A tyrosine is the only strand residue in a binding site otherwise built from helices and loops. It belongs to the target, an ATP-grasp domain-containing protein from Lactobacillales.

Target sequence: MIEQFISGREFSVGVLGNIPLPPIEIIVEDGFYDYKNKYVAGRVKENVPANIDLEMDKQLREVSMKVHNILGLEVYSRSDFIVDCDKKIYFIETNSIPGMTSTSLLPQEALAQGLSFSDLCEEIIELSLKL

Starting binder sequence: SKRRRVLRLLDIARSLQAEAPNSREARALLYRVFRRLAEILPASRSFPDRIRALFGLDDDDDDDDGGAGERAARAKFREAAREILDEFRAAVQ

Backbone model:
């Protein structure tokens, strides 16, 4: 199912507490992304905020929040999606401890929301301590 | 759960440890995480003193030994921080 027919734009959406973050779009230039082998041919560009209309932004954030809650996740997570040409959203996977280097996807999404790397770390710490 | 909360804090501490030798902001956050882990975990009375020693040594801005001295100090900090993280990890058991 994965390799034959899911063609579209790839997005990642972080959740911080009860707040879905601005979606980030992952664009492969001059190549392709092979989900099965986790292989990227070509250059990868990461755009946040994603170039999407308000309705798609809202839908991606809502789905991400639902996934986070359904999986019983707490504090933070990052979920990946494909959106096809008919604007249908396909869930790929969730990472419950996403990468936290300053160039990782979650910190980039947080920055788009006005949270520095240090702000993000501090919020994760505060949320973790409250549980 | 308490265990998952501790594991998240340990993961953040590991990320901050990589940045802390070169970032006062990351160092301050790492100190805060270590202090909080020492409060949460049942384990060691020595953690507060060792945490103060680790971060107190890094407050000395007048230690100007040049490039080699700075690299040695950063390596020493990383090693001491790693040891404390390993002990927190063991205490989760």
């Amino acid at each position: 199912m994965i390799e034959q027919f899911i063609s579209g734009r790839e997005f990642s959406v972080g959740v911080l507490g009860n707040i879905p973050l601005p979606p980030i779009e992952i664009i492969v230039e001059d190549g392709f992304y092979d989900y099965k082998n986790k292989y990227v041919a070509g250059r990868v560009k990461e755009n946040v905020p994603a170039n999407i209309d308000l309705e798609m932004d809202k839908q991606l954030r809502e789905v991400s929040m639902k996934v986070h809650n359904i999986l019983g996740l707490e504090v933070y997570s990052r979920s990946d999606f494909i959106v096809d040409c008919d604007k249908k959203i396909y869930f790929i996977e969730t990472n419950s401890i996403p990468g936290m280097t300053s160039t990782s996807l979650l910190p980039q999404e947080a920055l788009a929301q006005g949270l520095s790397f240090s702000d993000l770390c501090e919020e994760i710490i505060e949320l973790s301590l409250k549980l | 759960s308490k265990r998952r909360r501790v594991l998240r804090l340990l993961d953040i501490a590991r990320s901050l440890q990589a940045e802390a030798p070169n970032s006062r902001e990351a160092r301050a956050l790492l100190y805060r995480v270590f202090r909080r882990l020492a409060e949460i975990l049942p384990a060691s009375r020595s953690f507060p003193d060792r945490i103060r020693a680790l971060f107190g040594l890094d407050d000395d801005d007048d230690d100007d030994d040049g490039g080699a001295g700075e690299r040695a100090a950063r390596a020493k900090f990383r090693e001491a921080a790693r040891e404390i993280l390993d002990e927190f990890r063991a205490a989760v058991q």

Every structure and binding outcome here is computed, not measured. The starting design, a 93-residue minibinder, has no reliably predicted position on the target. It is the first working design, the one against which variants are compared. Replacements are always made in the binder.

## Position 5

Does R5Y enhance binding to the target? No, predicted binding is essentially unaltered. The original arginine, in the first helix, has no dependable contacts. The tyrosine lays its ring against target S128 and L129, but this brings no clear advantage and is not kept.

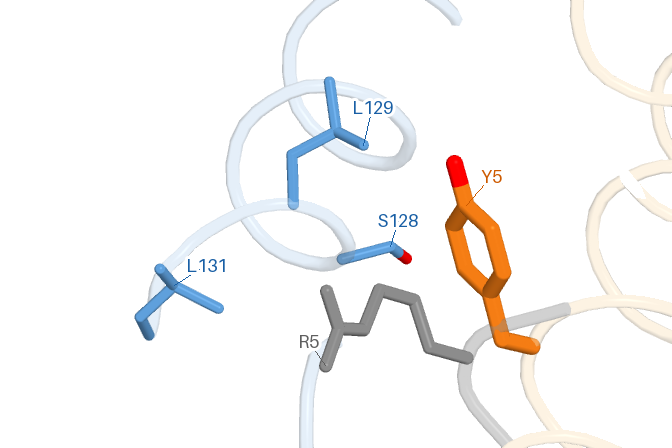
R5Y near target S128, L129 and L131, with the old side chain gray, the new one orange and target residues blue. The close-ups each come from a single predicted structure, whose polar contacts are dashed; only those that persist from model to model count as bonds in the text.

## Positions 9 and 40

What does L9N+I40V do to binding? It is predicted to impair it. The first helix trades a hydrophobic side chain for a polar one, and the second loses a methyl group. Neither design docks reliably, so contacts cannot explain the decline. Both replacements are dropped.

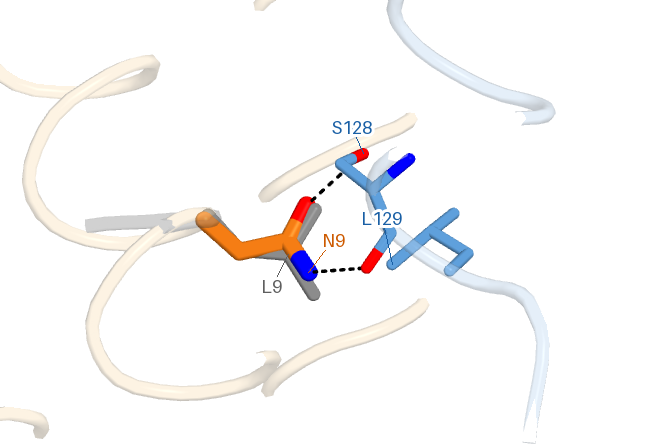
L9N near target S128 and L129, with the old binder overlaid on the new pose.

## Positions 11 and 25

With D11S+E25Y in the binder, would the complex be more or less stable? About equally stable, by prediction. Removing a negative charge from each of the first two helices still leaves the binder's placement uncertain, so the starting design stays.

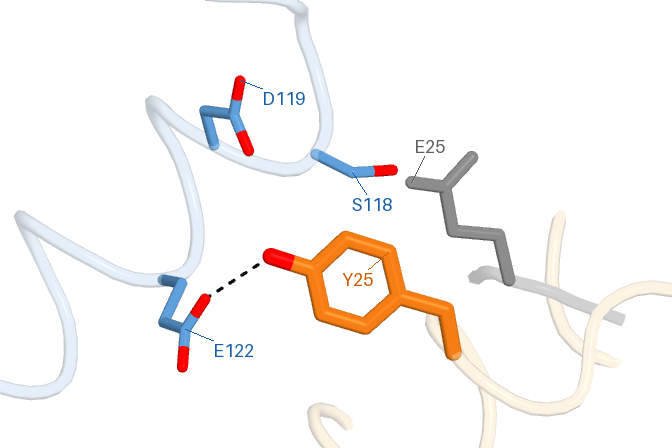
E25Y near target S118, D119 and E122.

## Positions 9 and 29

Consider L9F+L29K: does it raise, lower or preserve binding? It lowers predicted binding. A first-helix leucine becomes a bulkier aromatic and a second-helix leucine becomes charged. With no trustworthy pose before or after, the cause is unclear. The pair is set aside.

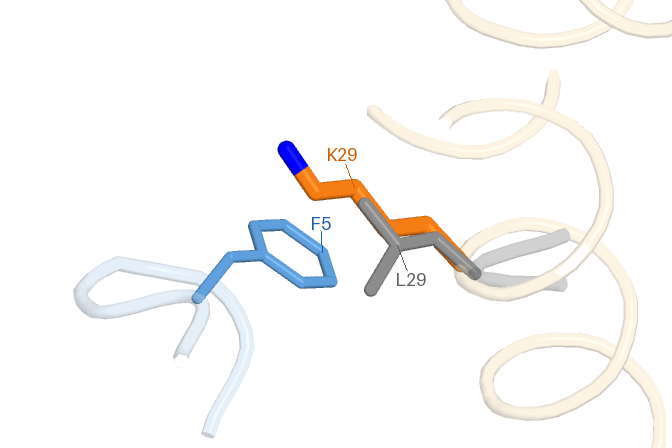
L29K near target F5, with the old binder overlaid on the new pose.

## Position 15

Does S15R enhance binding? No, computed binding is about the same. A long, positive side chain in place of the small first-helix serine does not settle the binder on the target, and serine is retained.

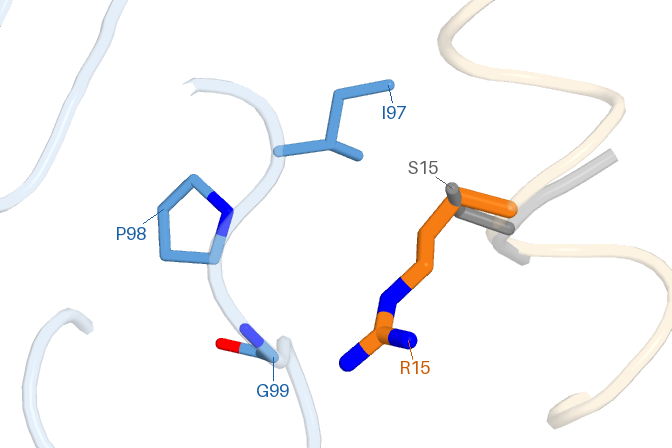
S15R near target I97, P98 and G99, with the old binder overlaid on the new pose.

## Position 36

What effect does R36K have? It leaves modelled binding roughly unchanged. Lysine preserves the positive charge in the second helix and rests against target L129, where arginine had no dependable placement. That contact yields no clear gain, so arginine stays.

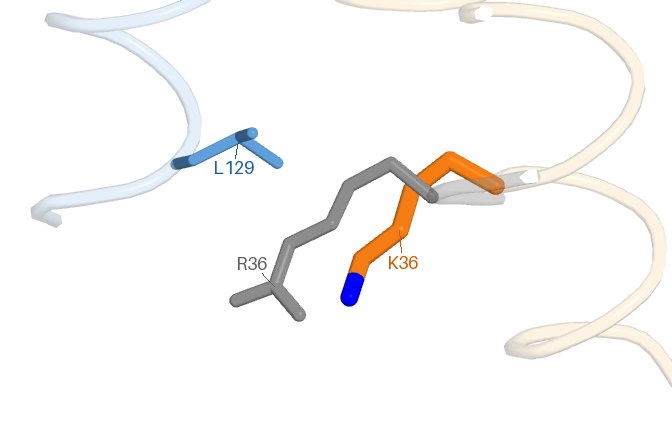
R36K beside target L129.

## Position 25

Would E25R make the complex more or less stable? Much more stable, according to the prediction. Where the glutamate had no defined partners, this second-helix arginine lies against target S118 and D119 and forms salt bridges with D119 and E122.

Reversing the charge plausibly helps locate the binder on this acidic stretch of target helix. Merely removing the negative charge seems insufficient at this stage, since D11S+E25Y gained nothing. E25R enters the working design.

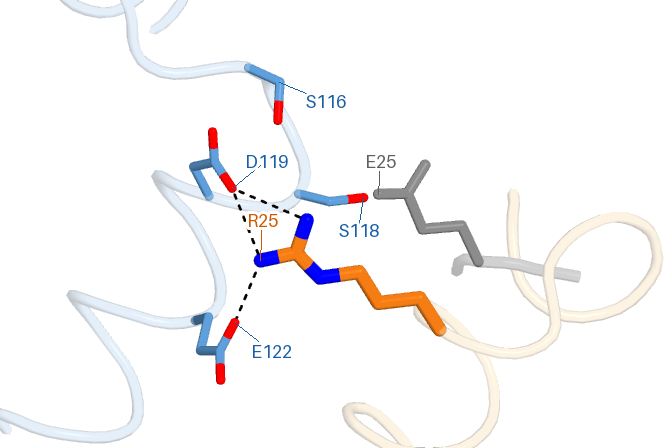
E25R near target S116, S118, D119 and E122.

## Positions 4 and 25

Does R4V+R25M raise, lower or preserve binding? It lowers predicted binding sharply. In the working design, binder R4 in the first helix only grazes target G72, L73 and S96, while R25 holds its salt bridges. Neither new side chain is charged, and the variant no longer docks reliably. Lost charge pairing may contribute, but the two effects cannot be separated. Both arginines stay.

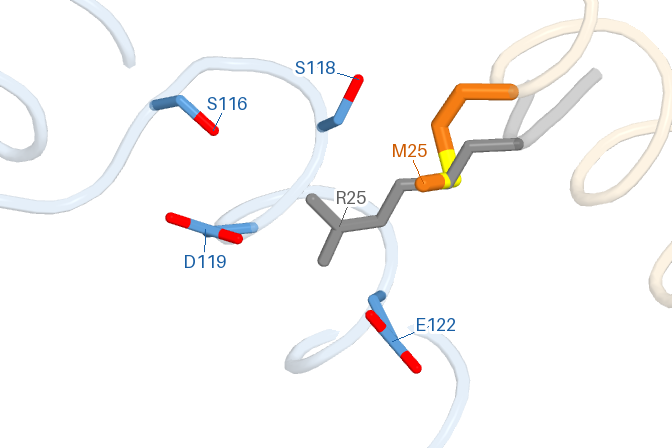
R25M near target S116, S118, D119 and E122.

## Position 32

Does R32I improve binding? No, predicted binding hardly changes. The second-helix arginine forms a salt bridge with target E126, whereas isoleucine sits among the nonpolar side chains of target M100, C121, I124 and I125. The binder adopts a different pose, so this is more than a local exchange of contacts. R32 is kept.

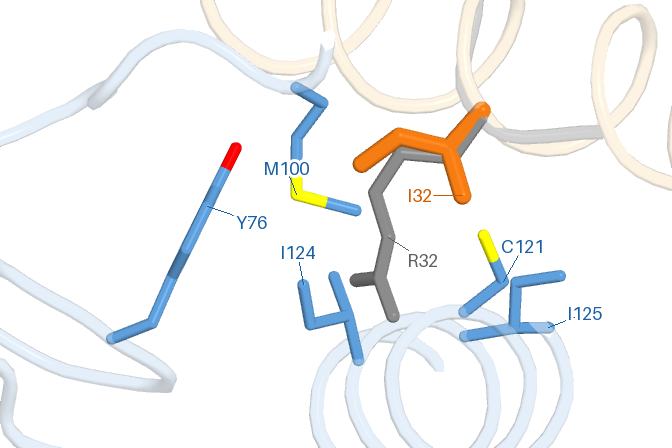
R32I near target Y76, M100, C121, I124 and I125, with the old binder overlaid on the new pose.

## Positions 8 and 9

What does R8L+L9K do to binding? It severely impairs it in the model. In the first helix, R8 lies against target V75 and Y76 and hydrogen-bonds to S128, which binder L9 just brushes. After the replacements, no reliable pose remains. Leucine may fit poorly at 8, or lysine may be unwelcome at 9. Neither is carried forward.

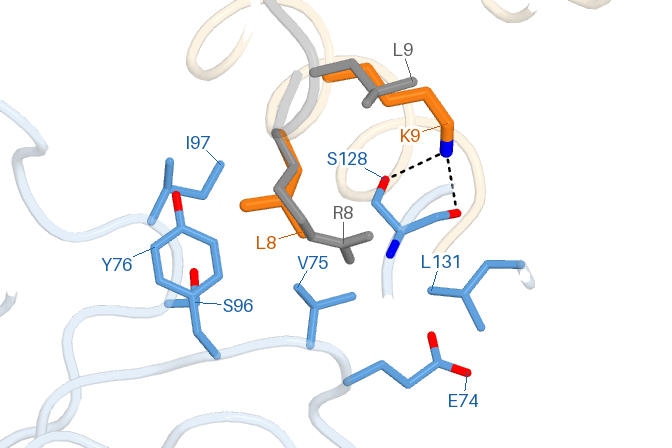
R8L+L9K near target V75, Y76, I97 and S128.

## Position 8

Would the complex be more or less stable with R8I? It is predicted to be far more stable. Isoleucine gives up the hydrogen bond to target S128, keeps the contacts with V75 and Y76, and adds I97. Binder R4 also gains hydrogen bonds to the backbone of target E74, Y76 and S96.

A compact, branched hydrophobic side chain probably suits this nonpolar patch better than a long, charged one. The earlier leucine came with L9K, so it was no clean test of that idea. R8I joins E25R in the working design.

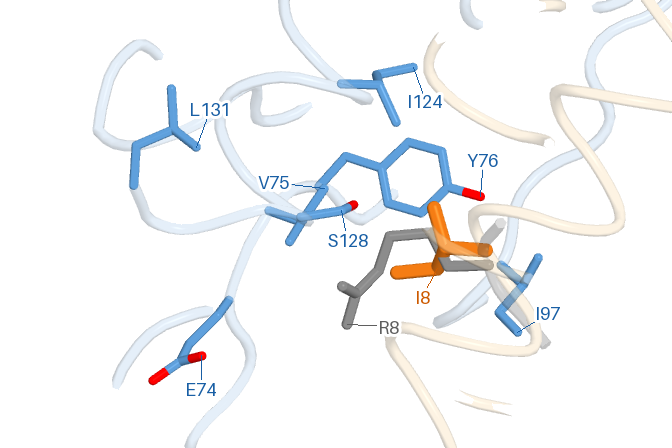
R8I near target V75, Y76, I97 and S128.

## Positions 5 and 33

Consider R5Q+V33A: is binding raised, lowered or preserved? It is approximately preserved in the prediction. Binder R5 rests on target S128. Glutamine does too, adding a hydrogen bond to that residue's backbone and contact with L131. In the second helix, alanine loses valine's contact with target I125.

Nearby, binder R4 gains target L131, I8 shifts from target I97 to S128, and L9 leaves S128. These gains and losses may cancel, and the pair is not adopted.

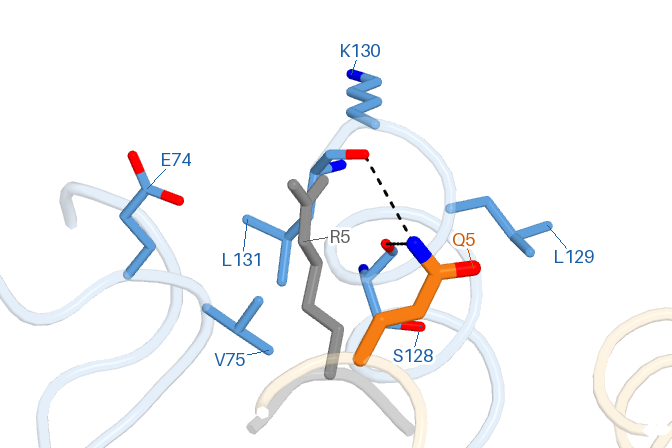
R5Q near target S128, L129 and L131.

## Position 86

Does D86S enhance binding? No, binding is expected to stay much the same. Neither aspartate nor serine at this fourth-helix position makes lasting contact with the target, which probably explains the indifference. D86 remains.

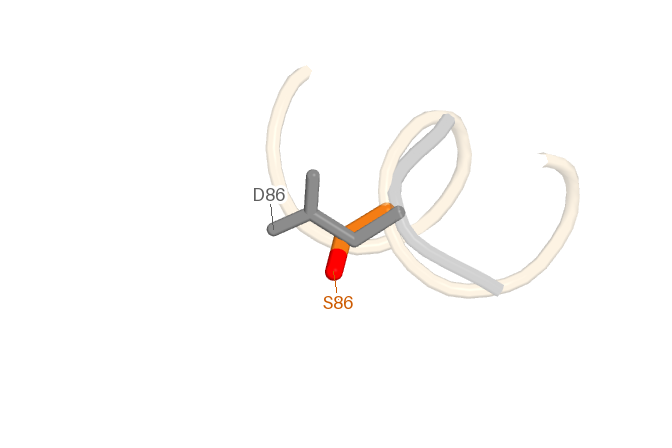
D86S, with no target residue close enough to be drawn.

## Positions 5 and 25

How does R5Q+R25I affect binding? It leaves computed binding about unchanged. Glutamine again hydrogen-bonds to the backbone of target S128 and reaches L131, with the same shifts at binder R4, I8 and L9. Isoleucine at 25 forfeits the salt bridges to target D119 and E122 and only skims S118.

Those bridges are therefore dispensable in this prediction, perhaps because I8 now helps hold the pose or because Q5 compensates. The working design is unchanged.

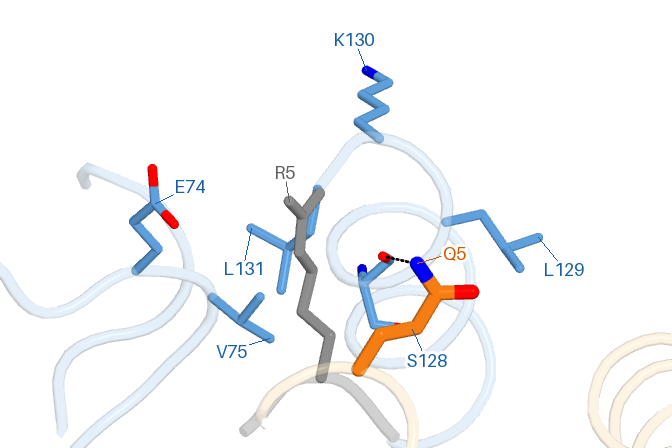
R5Q near target S128, L129 and L131.

## Positions 5 and 15

Would R5Q+S15G give a more or less stable complex? A more stable one, by prediction. Q5 repeats its contacts with target S128 and L131. Glycine loses serine's hydrogen bond to the backbone of target M100 and only lightly touches M100, T101 and F117. Binder D11, however, gains a hydrogen bond to target Y76 and contact with M100. Binder R4 gains target L131, while I8 loses I97 and L9 loses S128.

Removing the side chain at 15 may let the first helix seat more favorably. Neither replacement is tested alone, so the credit belongs to the pair, and both enter the working design.

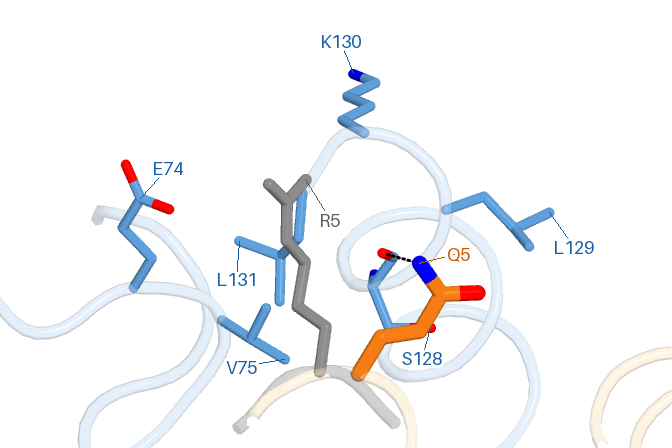
R5Q near target S128, L129 and L131.

## Position 8 again

Does I8V raise, lower or preserve binding? It roughly preserves predicted binding. Valine, shorter by a carbon, loses target V75 but still meets Y76. A smaller branched hydrophobe appears sufficient here, though no better, so I8 stays.

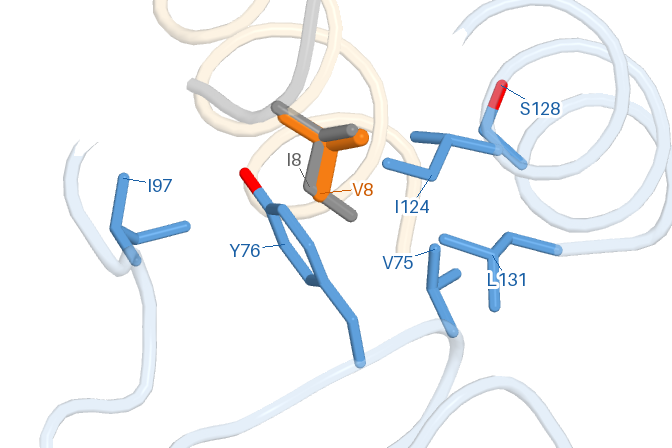
I8V near target V75, Y76 and I97.

## Position 4

Does R4L strengthen binding? No, modelled binding is practically unaltered. Leucine keeps the contact with target L131 but cannot make arginine's hydrogen bonds to the backbone of E74, Y76 and S96. Those bonds seem to add little net benefit, possibly because forming them means displacing water. R4 is retained.

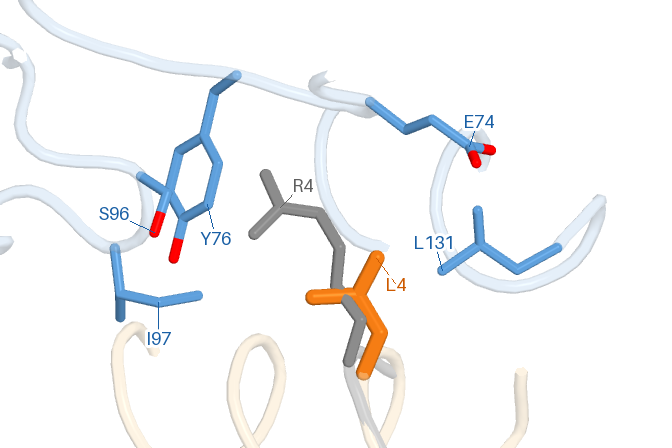
R4L near target E74, Y76, S96 and L131.

## What this target wants

The best design carries R5Q+R8I+S15G+E25R. It has a confidently modelled interface and is predicted to bind far better than the start.

Final binder sequence: SKRRQVLILLDIARGLQAEAPNSRRARALLYRVFRRLAEILPASRSFPDRIRALFGLDDDDDDDDGGAGERAARAKFREAAREILDEFRAAVQ

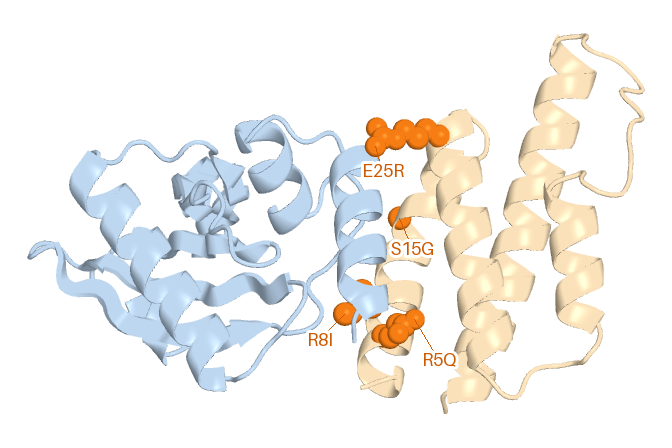
The final complex, with the target pale blue, the binder pale orange and side chains that differ from the start as orange spheres.

The predictions favor an interface carried by the binder's first two helices. In the first, position 8 wants a branched hydrophobe, isoleucine or valine, against target Y76. Glutamine at 5 and glycine at 15 are favored together, with D11 hydrogen-bonding to Y76. Position 4 accepts arginine or leucine beside target L131. Binder L7, I12 and L16 cover target I97, M100, C121, I124 and I125, and E19 hydrogen-bonds to S102, though these binder positions were never varied.

In the second helix, the predictions favor arginine at 25 facing target D119 and E122, although isoleucine is tolerated alongside Q5 and I8. Binder L29 and V33 meet target I125, R32 pairs with E126, and R36 rests on L129.

They argue against an acidic residue at 25, arginine at 8, and the combination R4V+R25M. Replacing L9 also calls for caution: every variant that does so is predicted to bind worse, though each carries a second replacement.